Designing an antibody against bacterial sulfite reductase

The surface this antibody Fv covers on bacterial sulfite reductase combines tyrosine-bearing strands, a glycine-rich turn and neighbouring helices studded with charged side chains. All structures and binding effects described here are predicted, not measured.

Target sequence: METAELQDKIFAFVQAAKGKKKLKEKDIINGMSAETGIDKDVVKKAMRGMIDVGRLMYSYGGGASSVEIPSEEYLREKGLIK

Starting antibody: VH: QVQLQESGPGLVKPSETLSLTCTVSGFSDDSPIRHWVRQAPGKGLEWLGVILSPRQTDYNTPFTSRLTISVDTSKNQFSLKLSSVTAADTAVYYCARDNGEHIDHWGQGTLVTVSS VL: EIVLTQSPDFQSVTPKEKVTITCRASQSISSALHWYQQKPDQSPKLLIKHASTLESGIPSRFSGSGSGTDFTLTINSLEAEDAATYYCQQTNKPPLTFGQGTKLEIK

Numbering runs sequentially along each chain, with no antibody numbering scheme. Residues marked heavy or light belong to the antibody, and all others to the target. Each round changes the parent sequence, meaning the best design so far.

1. Q: Compare the parent sequence with a variant carrying heavy Leu52 to Tyr and heavy Glu101 to Asp: which is predicted to bind more tightly? A: Neither; they look about equivalent, so the parent stays. In CDR-H2, tyrosine rests against target Tyr58 and Tyr60, as leucine does. In CDR-H3, the shorter aspartate keeps the salt bridge to target Lys24 but no longer packs against it. Preserving the main contacts may explain the tie.

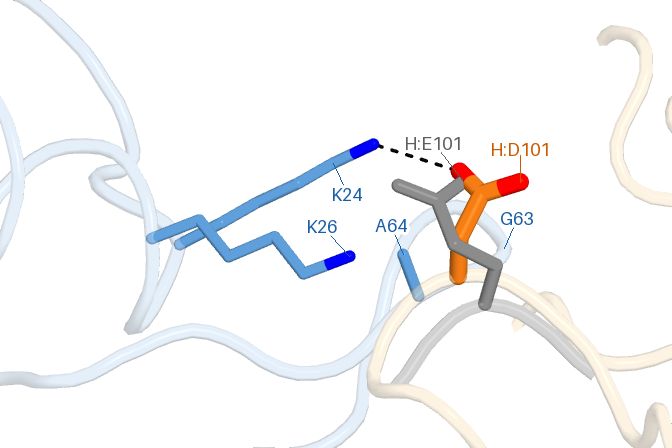
Heavy Glu101 to Asp near target Lys24, with the old side chain gray, the new one orange and target residues blue. Dashes in these pictures mark polar contacts in a single prediction; only those that persist from model to model count as bonds in the text.

2. Q: After light Pro94 to Met, does predicted binding go down? A: No, it rises sharply, and the change is kept. Proline in CDR-L3 only grazes target Tyr60, whereas methionine lies against it. Heavy Ile33 also gains contact with that ring, and heavy Glu101 with target Ala64. A flexible, nonpolar side chain probably helps enclose the tyrosine.

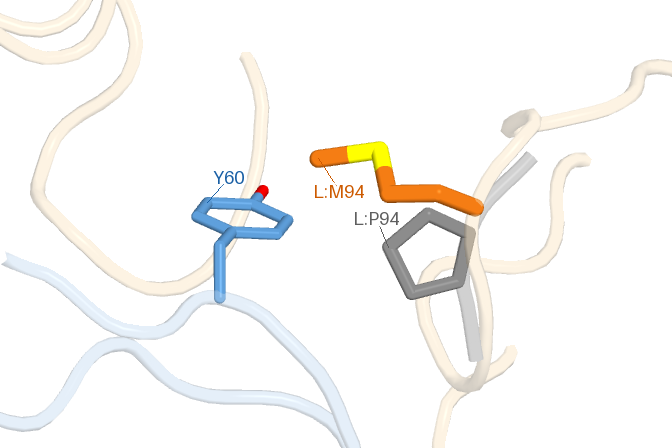
Light Pro94 to Met beside target Tyr60.

3. Q: With heavy Pro32 to Asp and light Thr91 to Glu, does the antibody hold on more tightly? A: Seemingly not; its predicted grip loosens greatly. In CDR-H1, aspartate trades proline's contact with target Tyr58 for salt bridges to Lys44 and Arg48. In CDR-L3, glutamate hydrogen-bonds to and touches target Tyr60, but heavy Leu52 and heavy Asp98 lose their packing there. The new polar bonds may not repay the disturbed packing, though neither change is isolated.

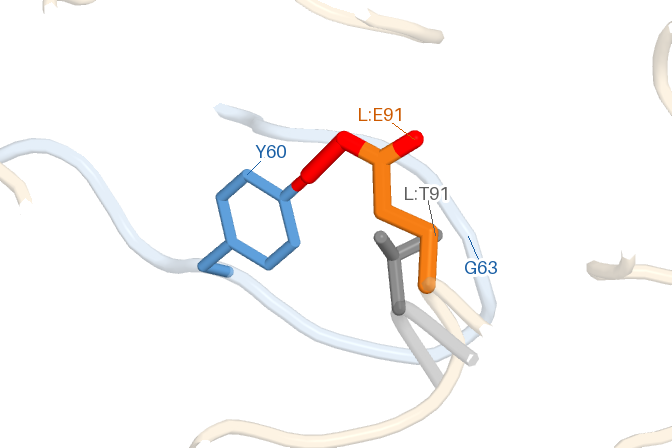
Light Thr91 to Glu beside target Tyr60 and Gly63.

4. Q: Which is expected to bind more tightly, the light Met94 to Glu variant or the parent sequence? A: The parent, by far. Glutamate still reaches target Tyr60, but heavy Ile33 loses contact with that ring, and heavy Ser53 with Tyr58. Since the two side chains are similar in length, the likely problem is a charge where a nonpolar surface fits.

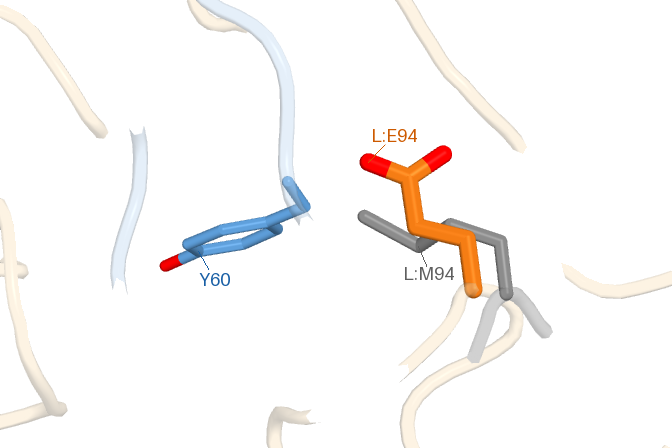
Light Met94 to Glu beside target Tyr60.

5. Q: Does modelled binding fall after heavy Pro32 to Tyr? A: Yes, it falls. The new ring leans on Arg48 in a target helix, giving up proline's contact with Tyr58, and heavy Pro54 loses touch with target Asp52. Both replacements tried here abandon Tyr58, suggesting that compact, rigid proline seats the loop better.

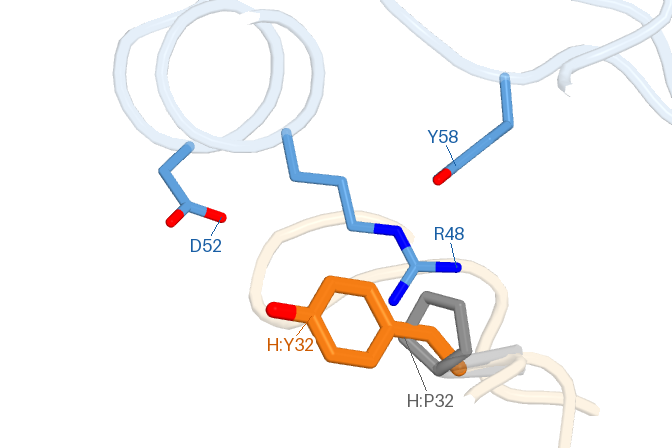
Heavy Pro32 to Tyr among target Arg48, Asp52 and Tyr58.

6. Q: Do heavy Pro54 to Lys and light Asn92 to Tyr give a firmer hold? A: Seemingly yes; predicted binding improves, and both join the parent sequence. Lysine in CDR-H2 retains contact with target Asp52 and adds a salt bridge to it. Tyrosine in CDR-L3 keeps the backbone hydrogen bond to target Gly62 and also lies against this residue, which has no side chain to obstruct a ring. Either change could supply the gain.

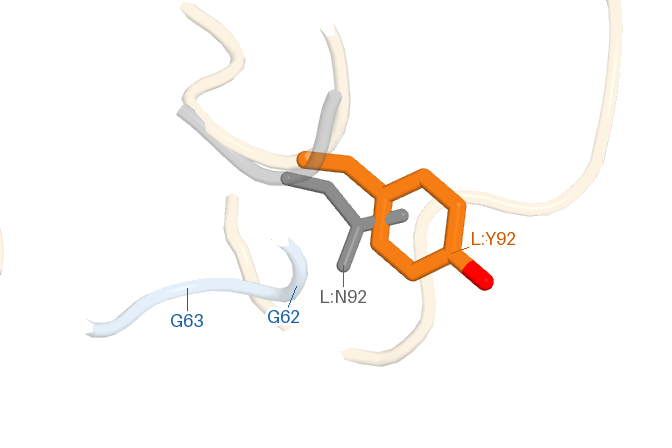
Light Asn92 to Tyr beside target Gly62 and Gly63.

7. Q: Set heavy Asp30 to Tyr plus heavy Leu52 to Tyr against the parent sequence: which has the higher predicted affinity? A: The parent, by a wide margin. Heavy position 30, in CDR-H1, loses its salt bridges to target Lys44 and Arg48, and heavy Lys54 lets go of Asp52. Heavy Tyr52 still touches both target tyrosines. Its tolerance in round 1 casts suspicion on heavy Tyr30, although the surrounding sequence differs.

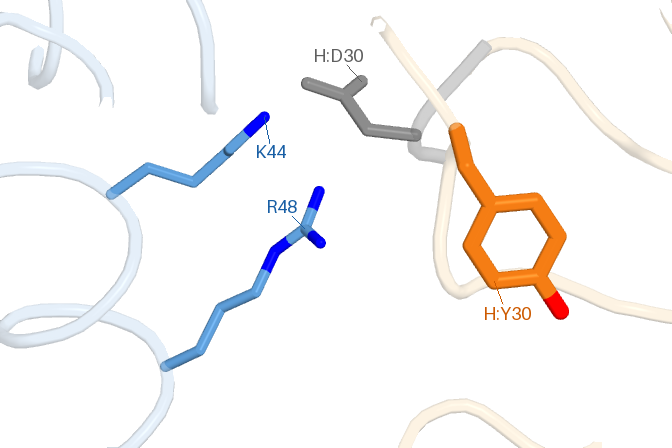
Heavy Asp30 to Tyr near target Lys44 and Arg48.

8. Q: After heavy Leu52 to Ile, does computed binding decline? A: Yes, steeply. Leucine spans target Tyr58 and Tyr60, while isoleucine reaches only Tyr58. The two are equal in size and similarly nonpolar, so branching closer to the backbone probably gives the wrong shape for this spot.

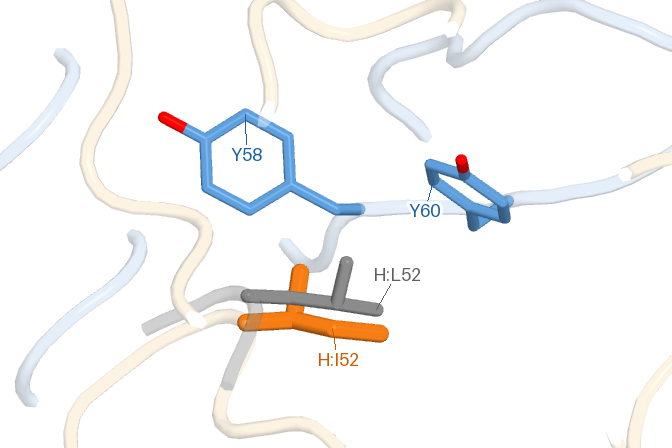
Heavy Leu52 to Ile beside target Tyr58 and Tyr60.

9. Q: Does the antibody grip harder with heavy Asp30 to Ser and heavy Arg55 to Ser? A: Seemingly not; its predicted grip stays similar, and the parent stands. Heavy Ser30 keeps the backbone hydrogen bond to target Arg48 without either salt bridge. In CDR-H2, arginine's hydrogen bond to the target Asp52 backbone and its packing against Asp52, Val53 and Leu80 give way to a serine bond with the Ile51 backbone. Unless the changes offset each other, those salt bridges look dispensable, hinting that bulk is the trouble in round 7.

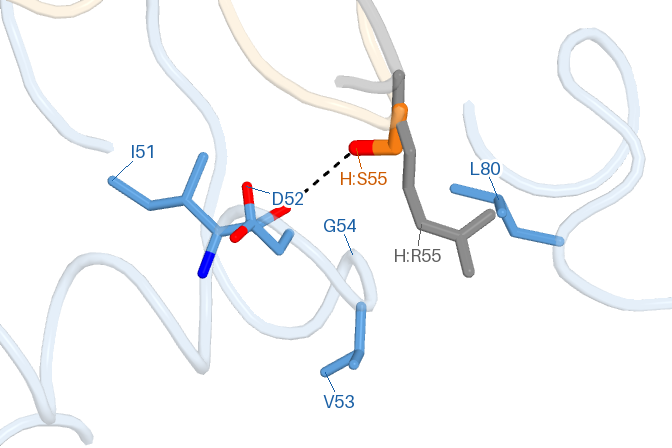
Heavy Arg55 to Ser among target Ile51, Asp52, Val53 and Leu80.

10. Q: Which is predicted to bind better, the parent sequence or a variant with heavy Leu52 to Phe and heavy Lys54 to Pro? A: The parent. Phenylalanine still meets both target tyrosines, and proline touches Asp52 but cannot form a salt bridge. Heavy Ser53 loses contact with target Tyr58, as it does whenever heavy position 52 is aromatic, so a ring may shift the loop. The two changes' effects cannot be separated.

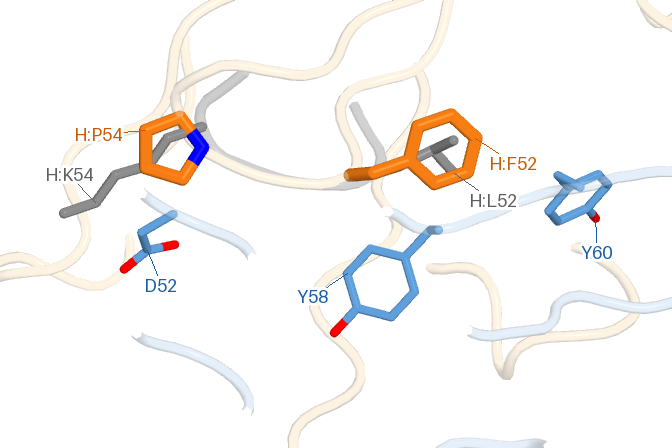
Heavy Leu52 to Phe and heavy Lys54 to Pro with target Asp52, Tyr58 and Tyr60.

11. Q: Does predicted binding drop with heavy His35 to Ile and heavy Lys54 to Asn? A: Yes, greatly. In the parent, the CDR-H1 histidine just brushes target Tyr60, and the lysine pairs with Asp52. The variant cannot be placed reliably on the target, so contacts offer no explanation.

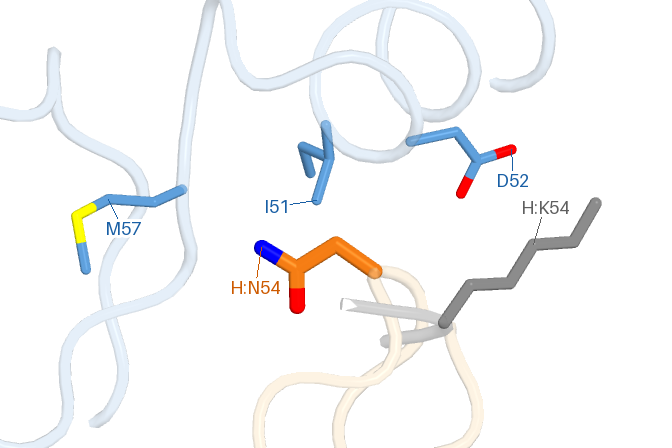
Heavy Lys54 to Asn with target Ile51, Asp52 and Met57.

12. Q: Does heavy Asp98 to Tyr tighten the hold? A: Apparently not; the modelled hold is much weaker. This CDR-H3 aspartate both touches and hydrogen-bonds to target Tyr60, whereas tyrosine only touches it. Heavy Ile33 also loses that ring, and heavy Lys54 its salt bridge. A small hydrogen-bond acceptor seems to suit the site better than a bulky ring.

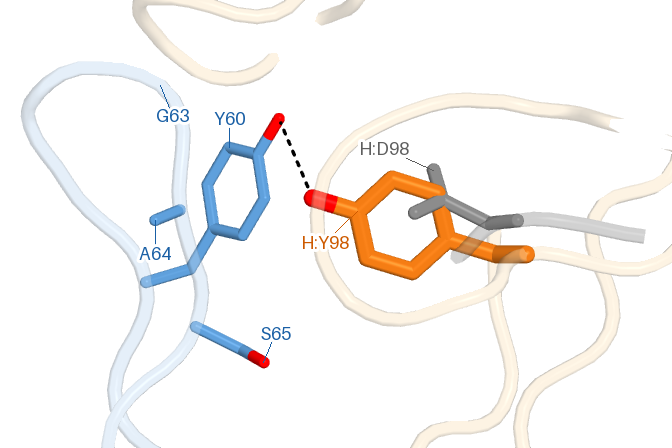
Heavy Asp98 to Tyr near target Tyr60, Gly63, Ala64 and Ser65.

13. Q: Compare light Thr91 to Asp with the parent sequence: which is expected to bind more tightly? A: The parent. Aspartate keeps threonine's contact with target Tyr60 and backbone bond to Gly63, and even adds a hydrogen bond to Tyr60 and packing against Gly63. However, light Leu96 loses Tyr60, and heavy Lys54 its salt bridge. As may be true in round 3, partly burying an acid could cost more than its bond returns.

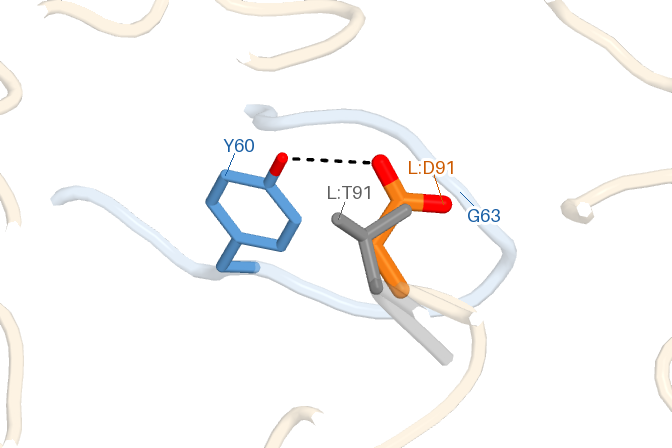
Light Thr91 to Asp beside target Tyr60 and Gly63.

14. Q: After heavy Asp98 to Phe, does predicted affinity go down? A: Yes, a long way. Phenylalanine touches target Tyr60 but cannot hydrogen-bond to it, and heavy Ile33 and heavy Leu52 both lose that ring. New backbone bonds from CDR-L3 apparently fail to compensate, reinforcing the reading of round 12.

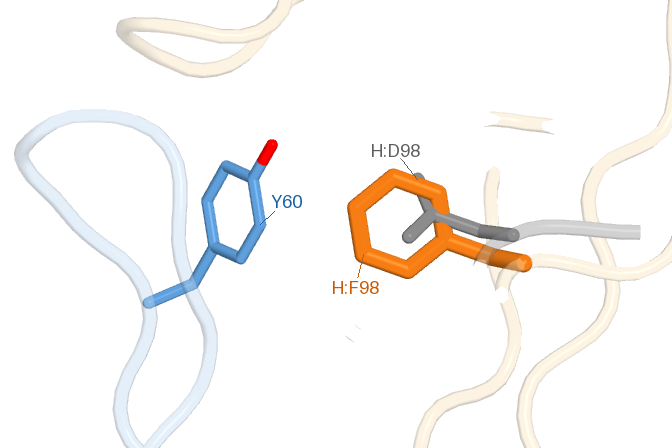
Heavy Asp98 to Phe beside target Tyr60.

15. Q: With heavy Ile33 to Phe and heavy Gly100 to Leu, does the antibody hold on more tightly? A: Seemingly yes; predicted binding improves, and both are kept. In CDR-H1, isoleucine meets only target Tyr60, while phenylalanine reaches Tyr58, Tyr60 and Ser65. In CDR-H3, leucine adds contact with target Glu25 and preserves glycine's backbone bonds to Ser65. Broader packing from either or both probably explains the gain, which comes despite losing the heavy Lys54 salt bridge.

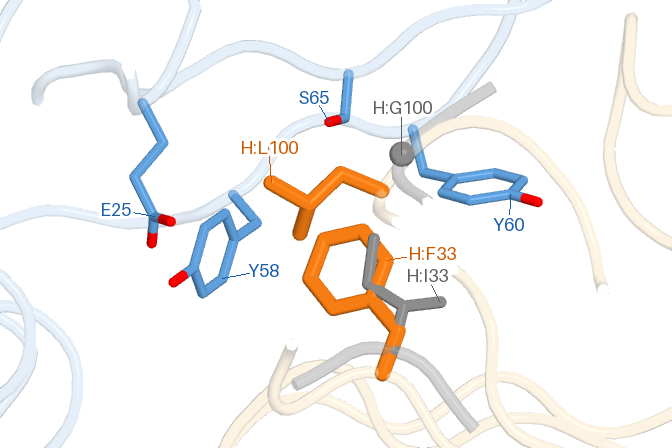
Heavy Gly100 to Leu and heavy Ile33 to Phe with target Glu25, Tyr58, Tyr60 and Ser65.

The best design overall comes from round 15 and is predicted to bind far better than the start, with a confidently modelled interface. It carries heavy Phe33, heavy Lys54, heavy Leu100, light Tyr92 and light Met94.

Final antibody: VH: QVQLQESGPGLVKPSETLSLTCTVSGFSDDSPFRHWVRQAPGKGLEWLGVILSKRQTDYNTPFTSRLTISVDTSKNQFSLKLSSVTAADTAVYYCARDNLEHIDHWGQGTLVTVSS VL: EIVLTQSPDFQSVTPKEKVTITCRASQSISSALHWYQQKPDQSPKLLIKHASTLESGIPSRFSGSGSGTDFTLTINSLEAEDAATYYCQQTYKMPLTFGQGTKLEIK

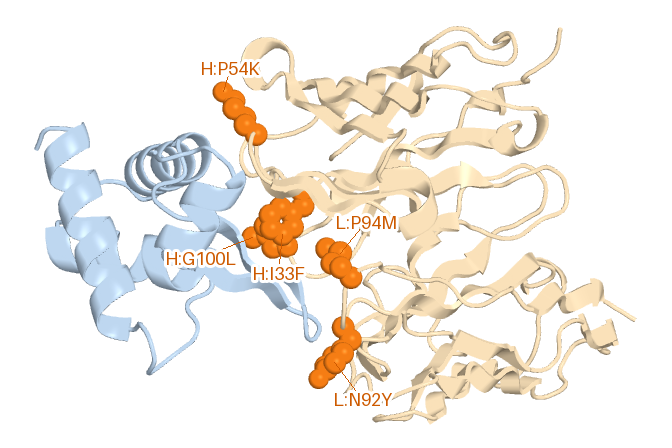
The whole final complex, with the target pale blue, the antibody pale orange and side chains that differ from the start as orange spheres.

The predictions favor a binder that encloses target Tyr58 and Tyr60 in well-fitted nonpolar side chains. The clearest cases are methionine at light 94, leucine at heavy 52 and proline at heavy 32, with aspartate at heavy 98 supplying a hydrogen bond to Tyr60. Phenylalanine at heavy 33 with leucine at heavy 100, and lysine at heavy 54 with tyrosine at light 92, are favored as pairs. Around this core, the antibody keeps backbone bonds to target Gly62, Gly63 and Ser65.

The predictions disfavor acids at light 91 and light 94, aromatic rings at heavy 98, tyrosine at heavy 32 and possibly heavy 30, and isoleucine at heavy 52. Salt bridges to the target's helical residues appear to matter less than a close fit around its two strand tyrosines.